Student: What is the target, and where is its site?

Tutor: It is a protein containing a barstar (barnase inhibitor) domain. The site comprises an acidic helix and the loops flanking it. All structures and binding outcomes here are computed, not measured.

Student: The target's sequence is: MTELRVDLRGRRIETMKDFWDALDEPCGLPGWFGRNLDAWSDTIDTRGISEVIDSHDTLVIHVDARGLFAGNGWEARLLAETFDGDVNRLCVHPVA

The starting minibinder, 78 residues long, is: MKEVEKMLKVAEKRGKLTKEEVEEIKEEIKKNPSLIEEIKRAYREGNFDLIKKMAANPLVDKLIRVLFYYGGPNFLLQ

Structure prediction before any mutation:
Amino acid sequence: MTELRVDLRGRRIETMKDFWDALDEPCGLPGWFGRNLDAWSDTIDTRGISEVIDSHDTLVIHVDARGLFAGNGWEARLLAETFDGDVNRLCVHPVA
Amino acid sequence: MKEVEKMLKVAEKRGKLTKEEVEEIKEEIKKNPSLIEEIKRAYREGNFDLIKKMAANPLVDKLIRVLFYYGGPNFLLQ
């Protein structure tokens, strides 16, 4: 069982654009990727879009609980809902 | 074209298109090799009347929906 681990802690992620920018390379997102949550959900769940993601059994993304992930943001909540918490996990780490 | 084939395949796996519909869309693209570029141009120019006219063909309508869904501006403005 292989895991794609994407550690974004320490990065400045204030917007969904910043999140997509941070994921492009480590997740092997093609340049035409639509940068929307429906396409993202299909990318990690259905698969067939990223060879990098598809070559791993699971995906784990680590972020700090700051910026986009600081609190009650609707965008961050909708993003978190695309992860099933098992095969695909978003780990939001408290900051000191 | 490889990008579009990936989008169509994922749409099939997700249940948005049947296998038969995917093959019919591929044949439509084959018959009209400039179709994808025409869609991109219409989008770039904001020509919604032309997009609507193109979507009168059901297979082209489904293709347009797939391109907007999975690619959006990143694909359409290339």

What happens to binding when the binder carries V10I?

Tutor: It probably deteriorates, so the start remains the incumbent, our best design so far. Isoleucine adds a little bulk to helix 1, but neither design docks convincingly, leaving no contacts to compare.

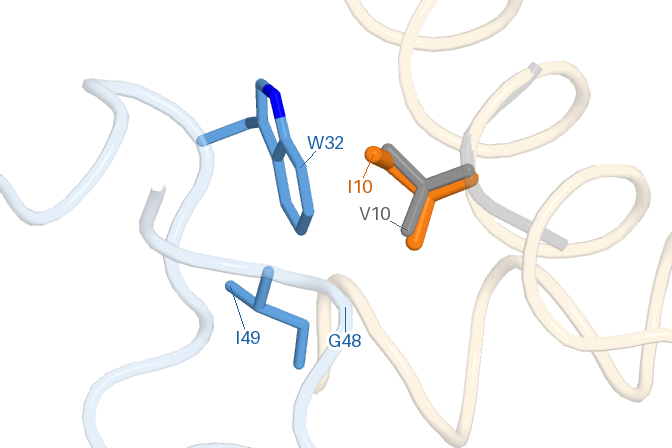
V10I near target W32, G48 and I49, with the old binder laid onto the new pose, the old side chain gray, the new one orange and target residues blue. Each close-up shows one of several predicted models, with close polar atoms joined by dashes; the text goes by what most predictions agree on, which may be fewer bonds.

Student: Is the K16M variant a stronger or weaker binder than the incumbent?

Tutor: It is predicted to be far stronger and becomes the incumbent. The binder now has a credible pose, yet this loop methionine makes no consistent contact with the target, so the contacts don't explain the gain.

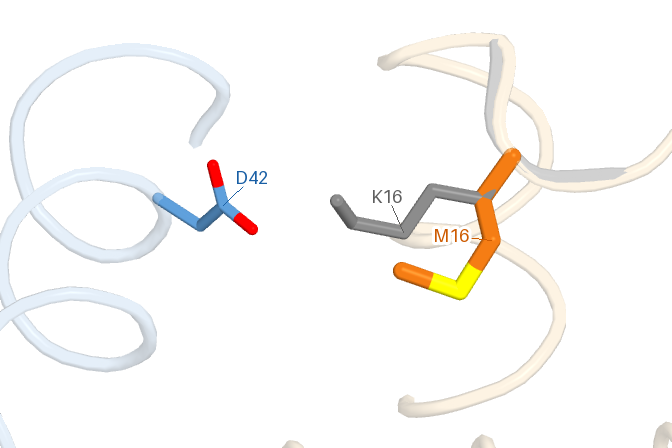
K16M, shown with target D42.

Student: Would the M7W variant bind less well?

Tutor: Yes, far less well in the prediction. M7 in helix 1 rests against target W32, whereas the variant cannot be placed reliably. A rigid double ring may not fit where flexible methionine does.

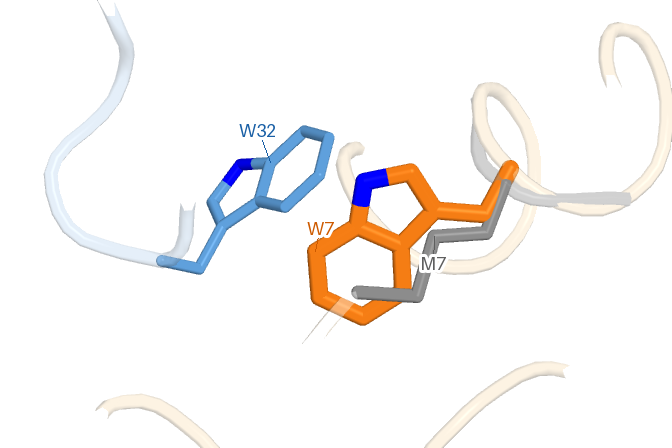
M7W beside target W32, with the variant laid onto the earlier pose.

Student: Suppose R14K is introduced. What happens to binding?

Tutor: Predicted binding increases, and the substitution is kept. Arginine in helix 1 forms a salt bridge with target D42; lysine preserves it and also packs against that aspartate. Its slimmer tip may deliver the same charge with a better fit.

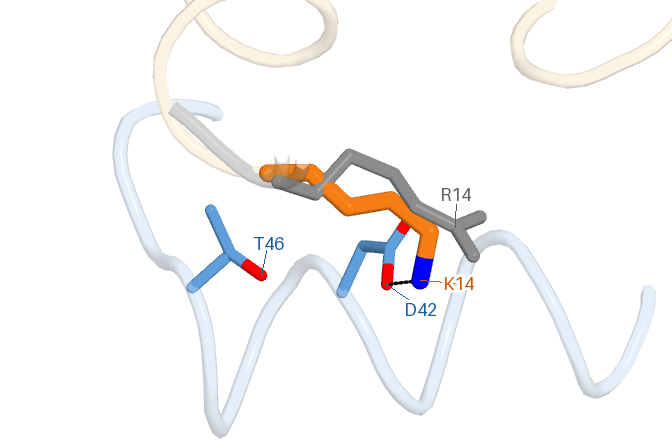
R14K with target D42 and T46.

Student: What does G71M do to binding?

Tutor: It probably deteriorates sharply. G71 in helix 5 just grazes target W32, F33 and G34. Methionine packs against W32, and binder E3 gains a hydrogen bond to it, but binder K6 loses its packing there. The added side chain may disturb how the helices meet this loop.

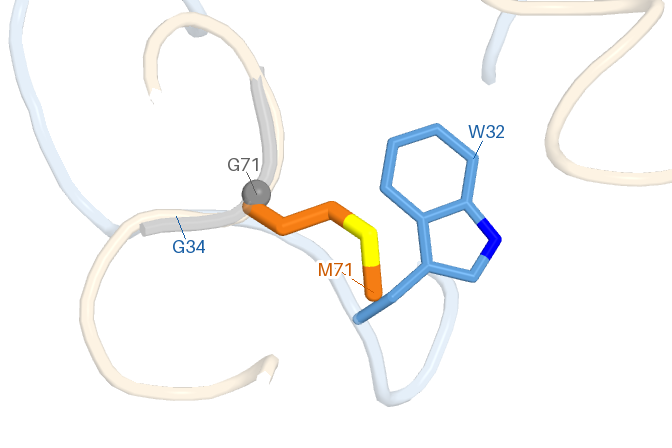
G71M with target W32 and G34.

Student: Which describes the K6Y variant, stronger or weaker?

Tutor: Much weaker, by prediction. K6 in helix 1 lies against target W32, and with tyrosine no dependable pose emerges. The ring's shape or the lost charge could be responsible.

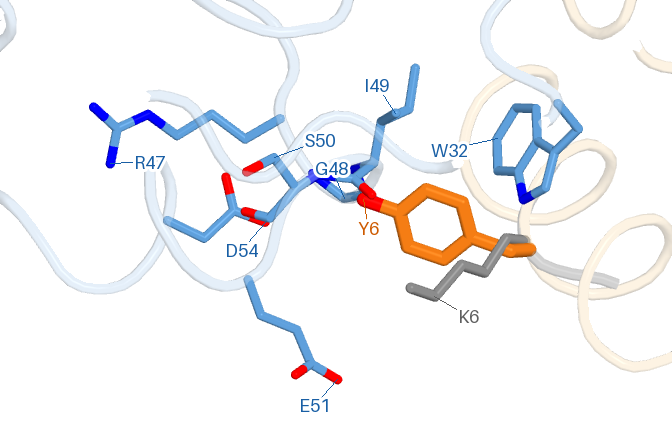
K6Y laid onto the earlier pose, with target residues including W32, I49 and E51.

Student: Would K13R weaken binding?

Tutor: Yes, it is expected to. K13 in helix 1 packs against target T46 and hydrogen-bonds to its backbone. Arginine keeps both interactions and adds a bond to the backbone of target R47, so the contacts leave the decline unexplained.

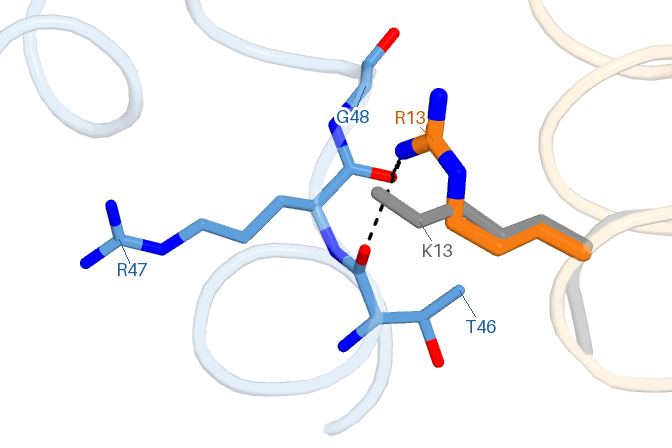
K13R with target T46, R47 and G48.

Student: And if G71A is introduced?

Tutor: Computed binding falls steeply. Alanine still brushes target W32 and G34, and binder G72 gains a backbone hydrogen bond with W32. However, binder V10, Y70 and N74 lose their packing against target T46, A39 and W32, respectively. Even a methyl group seems enough to shift the wider interface.

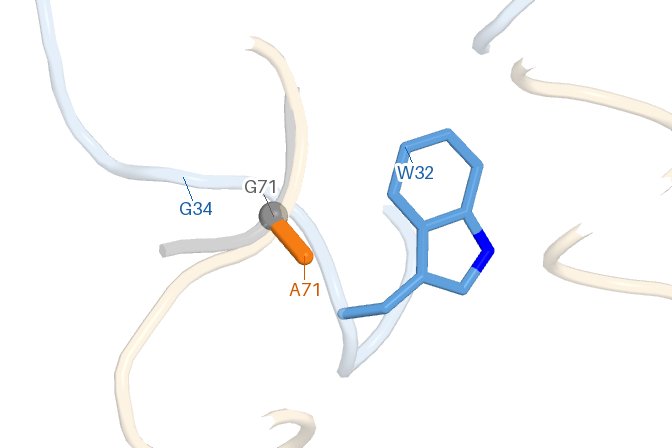
G71A with target W32 and G34.

Student: How does binding respond to Y70Q?

Tutor: It probably deteriorates greatly. Y70 in helix 5 nestles against target A39, D42 and I49, hydrogen-bonds to D42, and makes a backbone-to-backbone bond with target G34. The glutamine variant has no trustworthy pose. Glutamine can also form hydrogen bonds, which suggests that the ring's surface and reach matter.

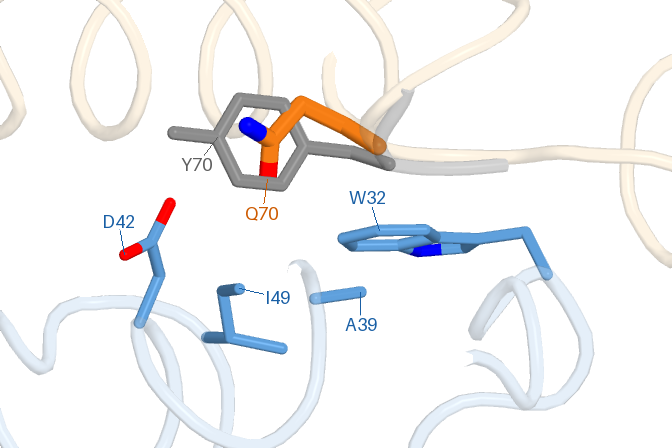
Y70Q laid onto the earlier pose, with target W32, A39, D42 and I49.

Student: Is the M7Y variant stronger or weaker than the incumbent?

Tutor: It is modelled as far weaker. Methionine's packing against target W32 gives way to an uncertain placement, as with tryptophan. This spot appears to suit a flexible chain better than a large ring.

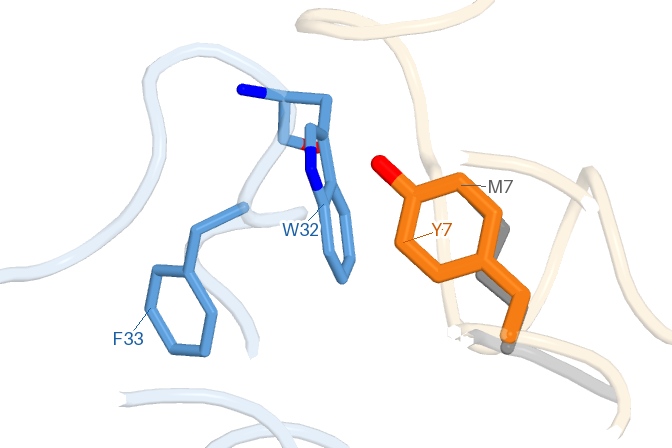
M7Y laid onto the earlier pose, with target W32 and F33.

Student: Would the E3P variant bind less well?

Tutor: No, it is predicted to bind better and becomes the incumbent. Both residues pack against target W32, so the contacts give no clear reason. Proline is often tolerated in a helix's first turn, and here it may offer the tryptophan a compact, uncharged surface.

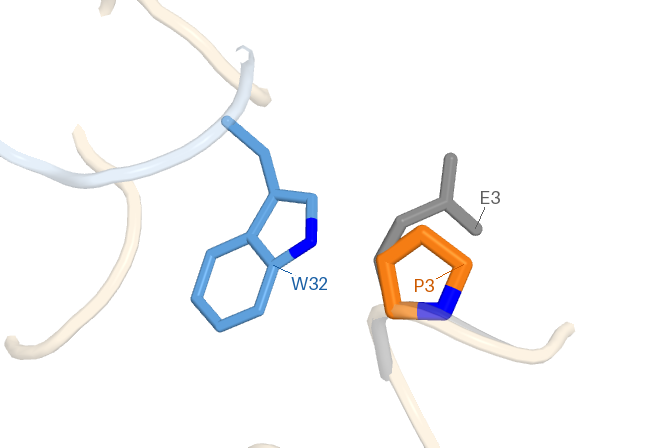
E3P beside target W32.

Student: Suppose the binder takes K6R. What happens?

Tutor: Predicted binding stays about level, so lysine remains. Both residues pack against target W32 and form a salt bridge with target E51. Arginine also reaches target G48 and I49, without evident benefit.

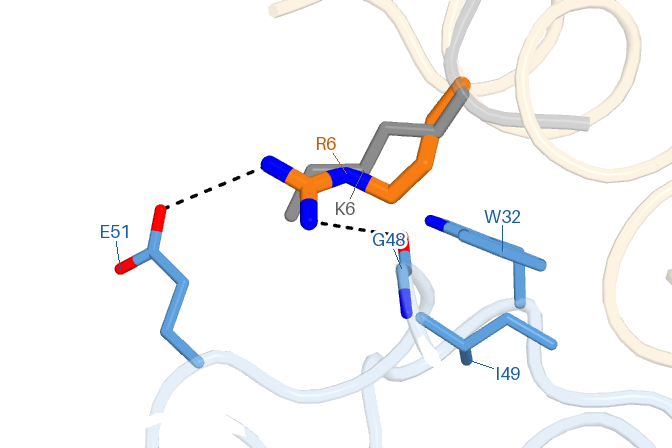
K6R with target W32, G48, I49 and E51.

Student: What happens when the binder carries P3W?

Tutor: Binding probably worsens greatly. Like proline, tryptophan lies against target W32, but binder K6 and N74 lose their packing there, and binder Y69 loses its backbone hydrogen bond to target N36. New packing of binder K6 against target E51, and of binder Y70 against W32, apparently fails to compensate. The large ring may displace its neighbours.

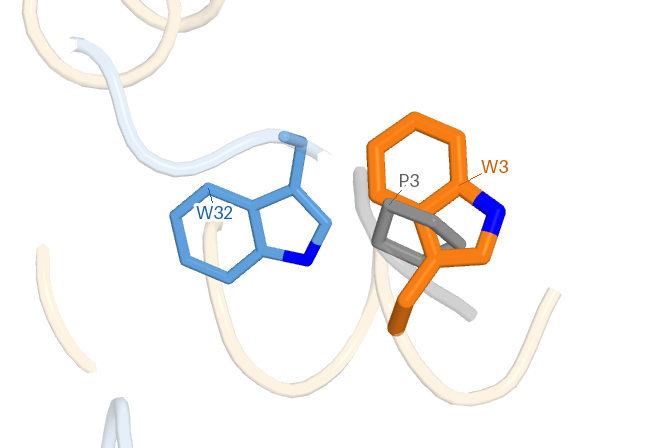
P3W beside target W32.

Student: Does Y69R make a stronger binder or a weaker one?

Tutor: A stronger one in the prediction, and it is carried forward. Tyrosine in helix 5 packs against target D38, and its backbone hydrogen-bonds to target N36. Arginine retains both interactions and adds salt bridges with target D38 and D42. Matching this acidic patch with positive charge likely explains the gain.

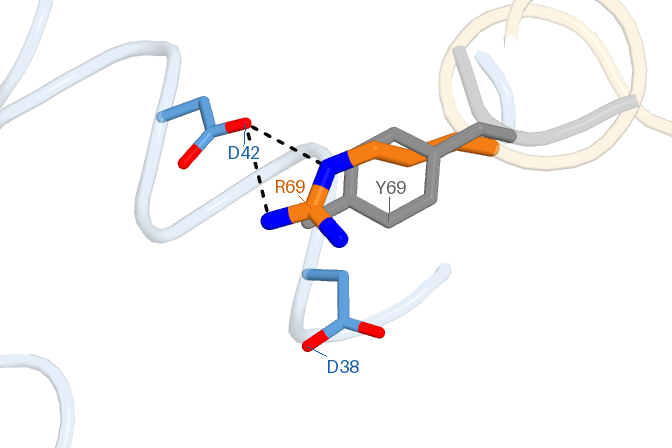
Y69R with target D38 and D42.

Student: Would the G71L variant bind less well than the incumbent?

Tutor: Yes, computed binding is far poorer. Leucine replaces glycine's glancing contacts with packing against target W32, while binder N74 loses both its packing there and its hydrogen bond to the backbone of target F33. As with alanine and methionine, there seems to be too little room.

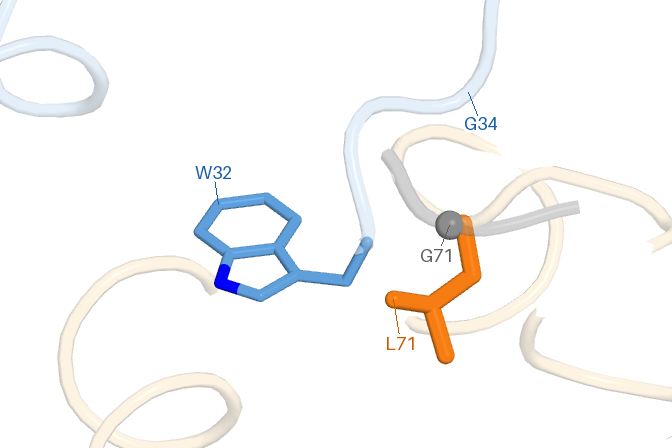
G71L with target W32 and G34.

Student: What if Q78R is introduced?

Tutor: Expected binding stays about the same, and the incumbent stands. The binder's terminal glutamine only skims target G31, and arginine finds no lasting contact, so this position probably contributes little.

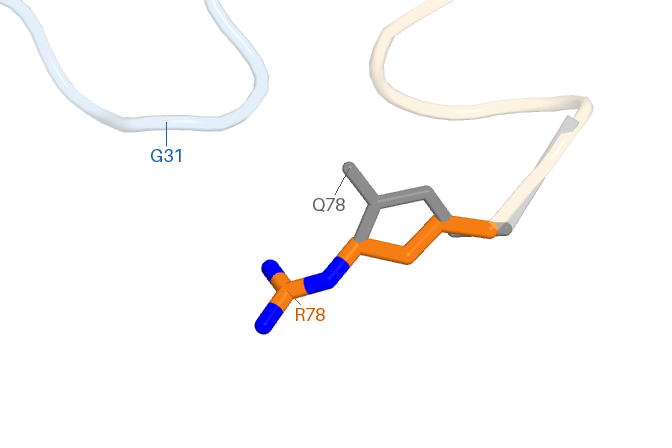
Q78R with target G31.

Student: Which design is best overall?

Tutor: The one carrying E3P+R14K+K16M+Y69R, which has a confidently modelled interface and is predicted to bind far better than the start. Its sequence is: MKPVEKMLKVAEKKGMLTKEEVEEIKEEIKKNPSLIEEIKRAYREGNFDLIKKMAANPLVDKLIRVLFRYGGPNFLLQ

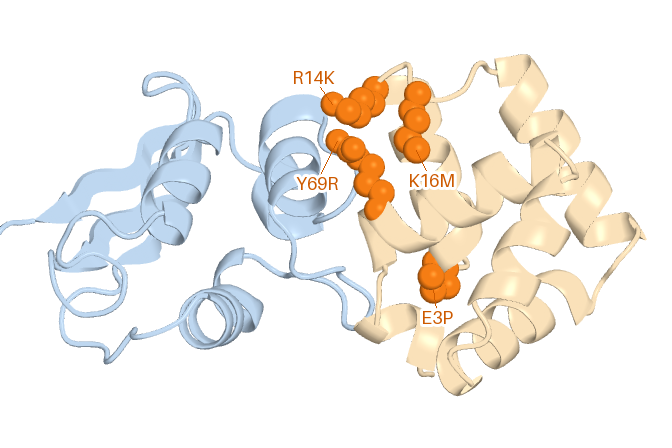
The whole final complex, with the target pale blue, the binder pale orange and side chains that differ from the start as orange spheres.

Student: What does this target want from a binder?

Tutor: The predictions favor surrounding target W32 with binder P3, K6, M7, N74 and F75. Proline suits position 3, a long positive side chain position 6, and methionine position 7; positions 74 and 75 are untested. Binder V10 rests against target G48 and I49.

Along the target's acidic helix, they favor binder K14 and R69 for salt bridges, Y70 for packing and hydrogen bonding, and lysine over arginine at binder position 13, beside target T46. They also favor binder M16, for unclear reasons.

They disfavor large aromatic rings at binder positions 3, 6 and 7, glutamine at 70, and every side chain tried in place of G71. An added contact appears to be a poor trade when it disturbs those around it.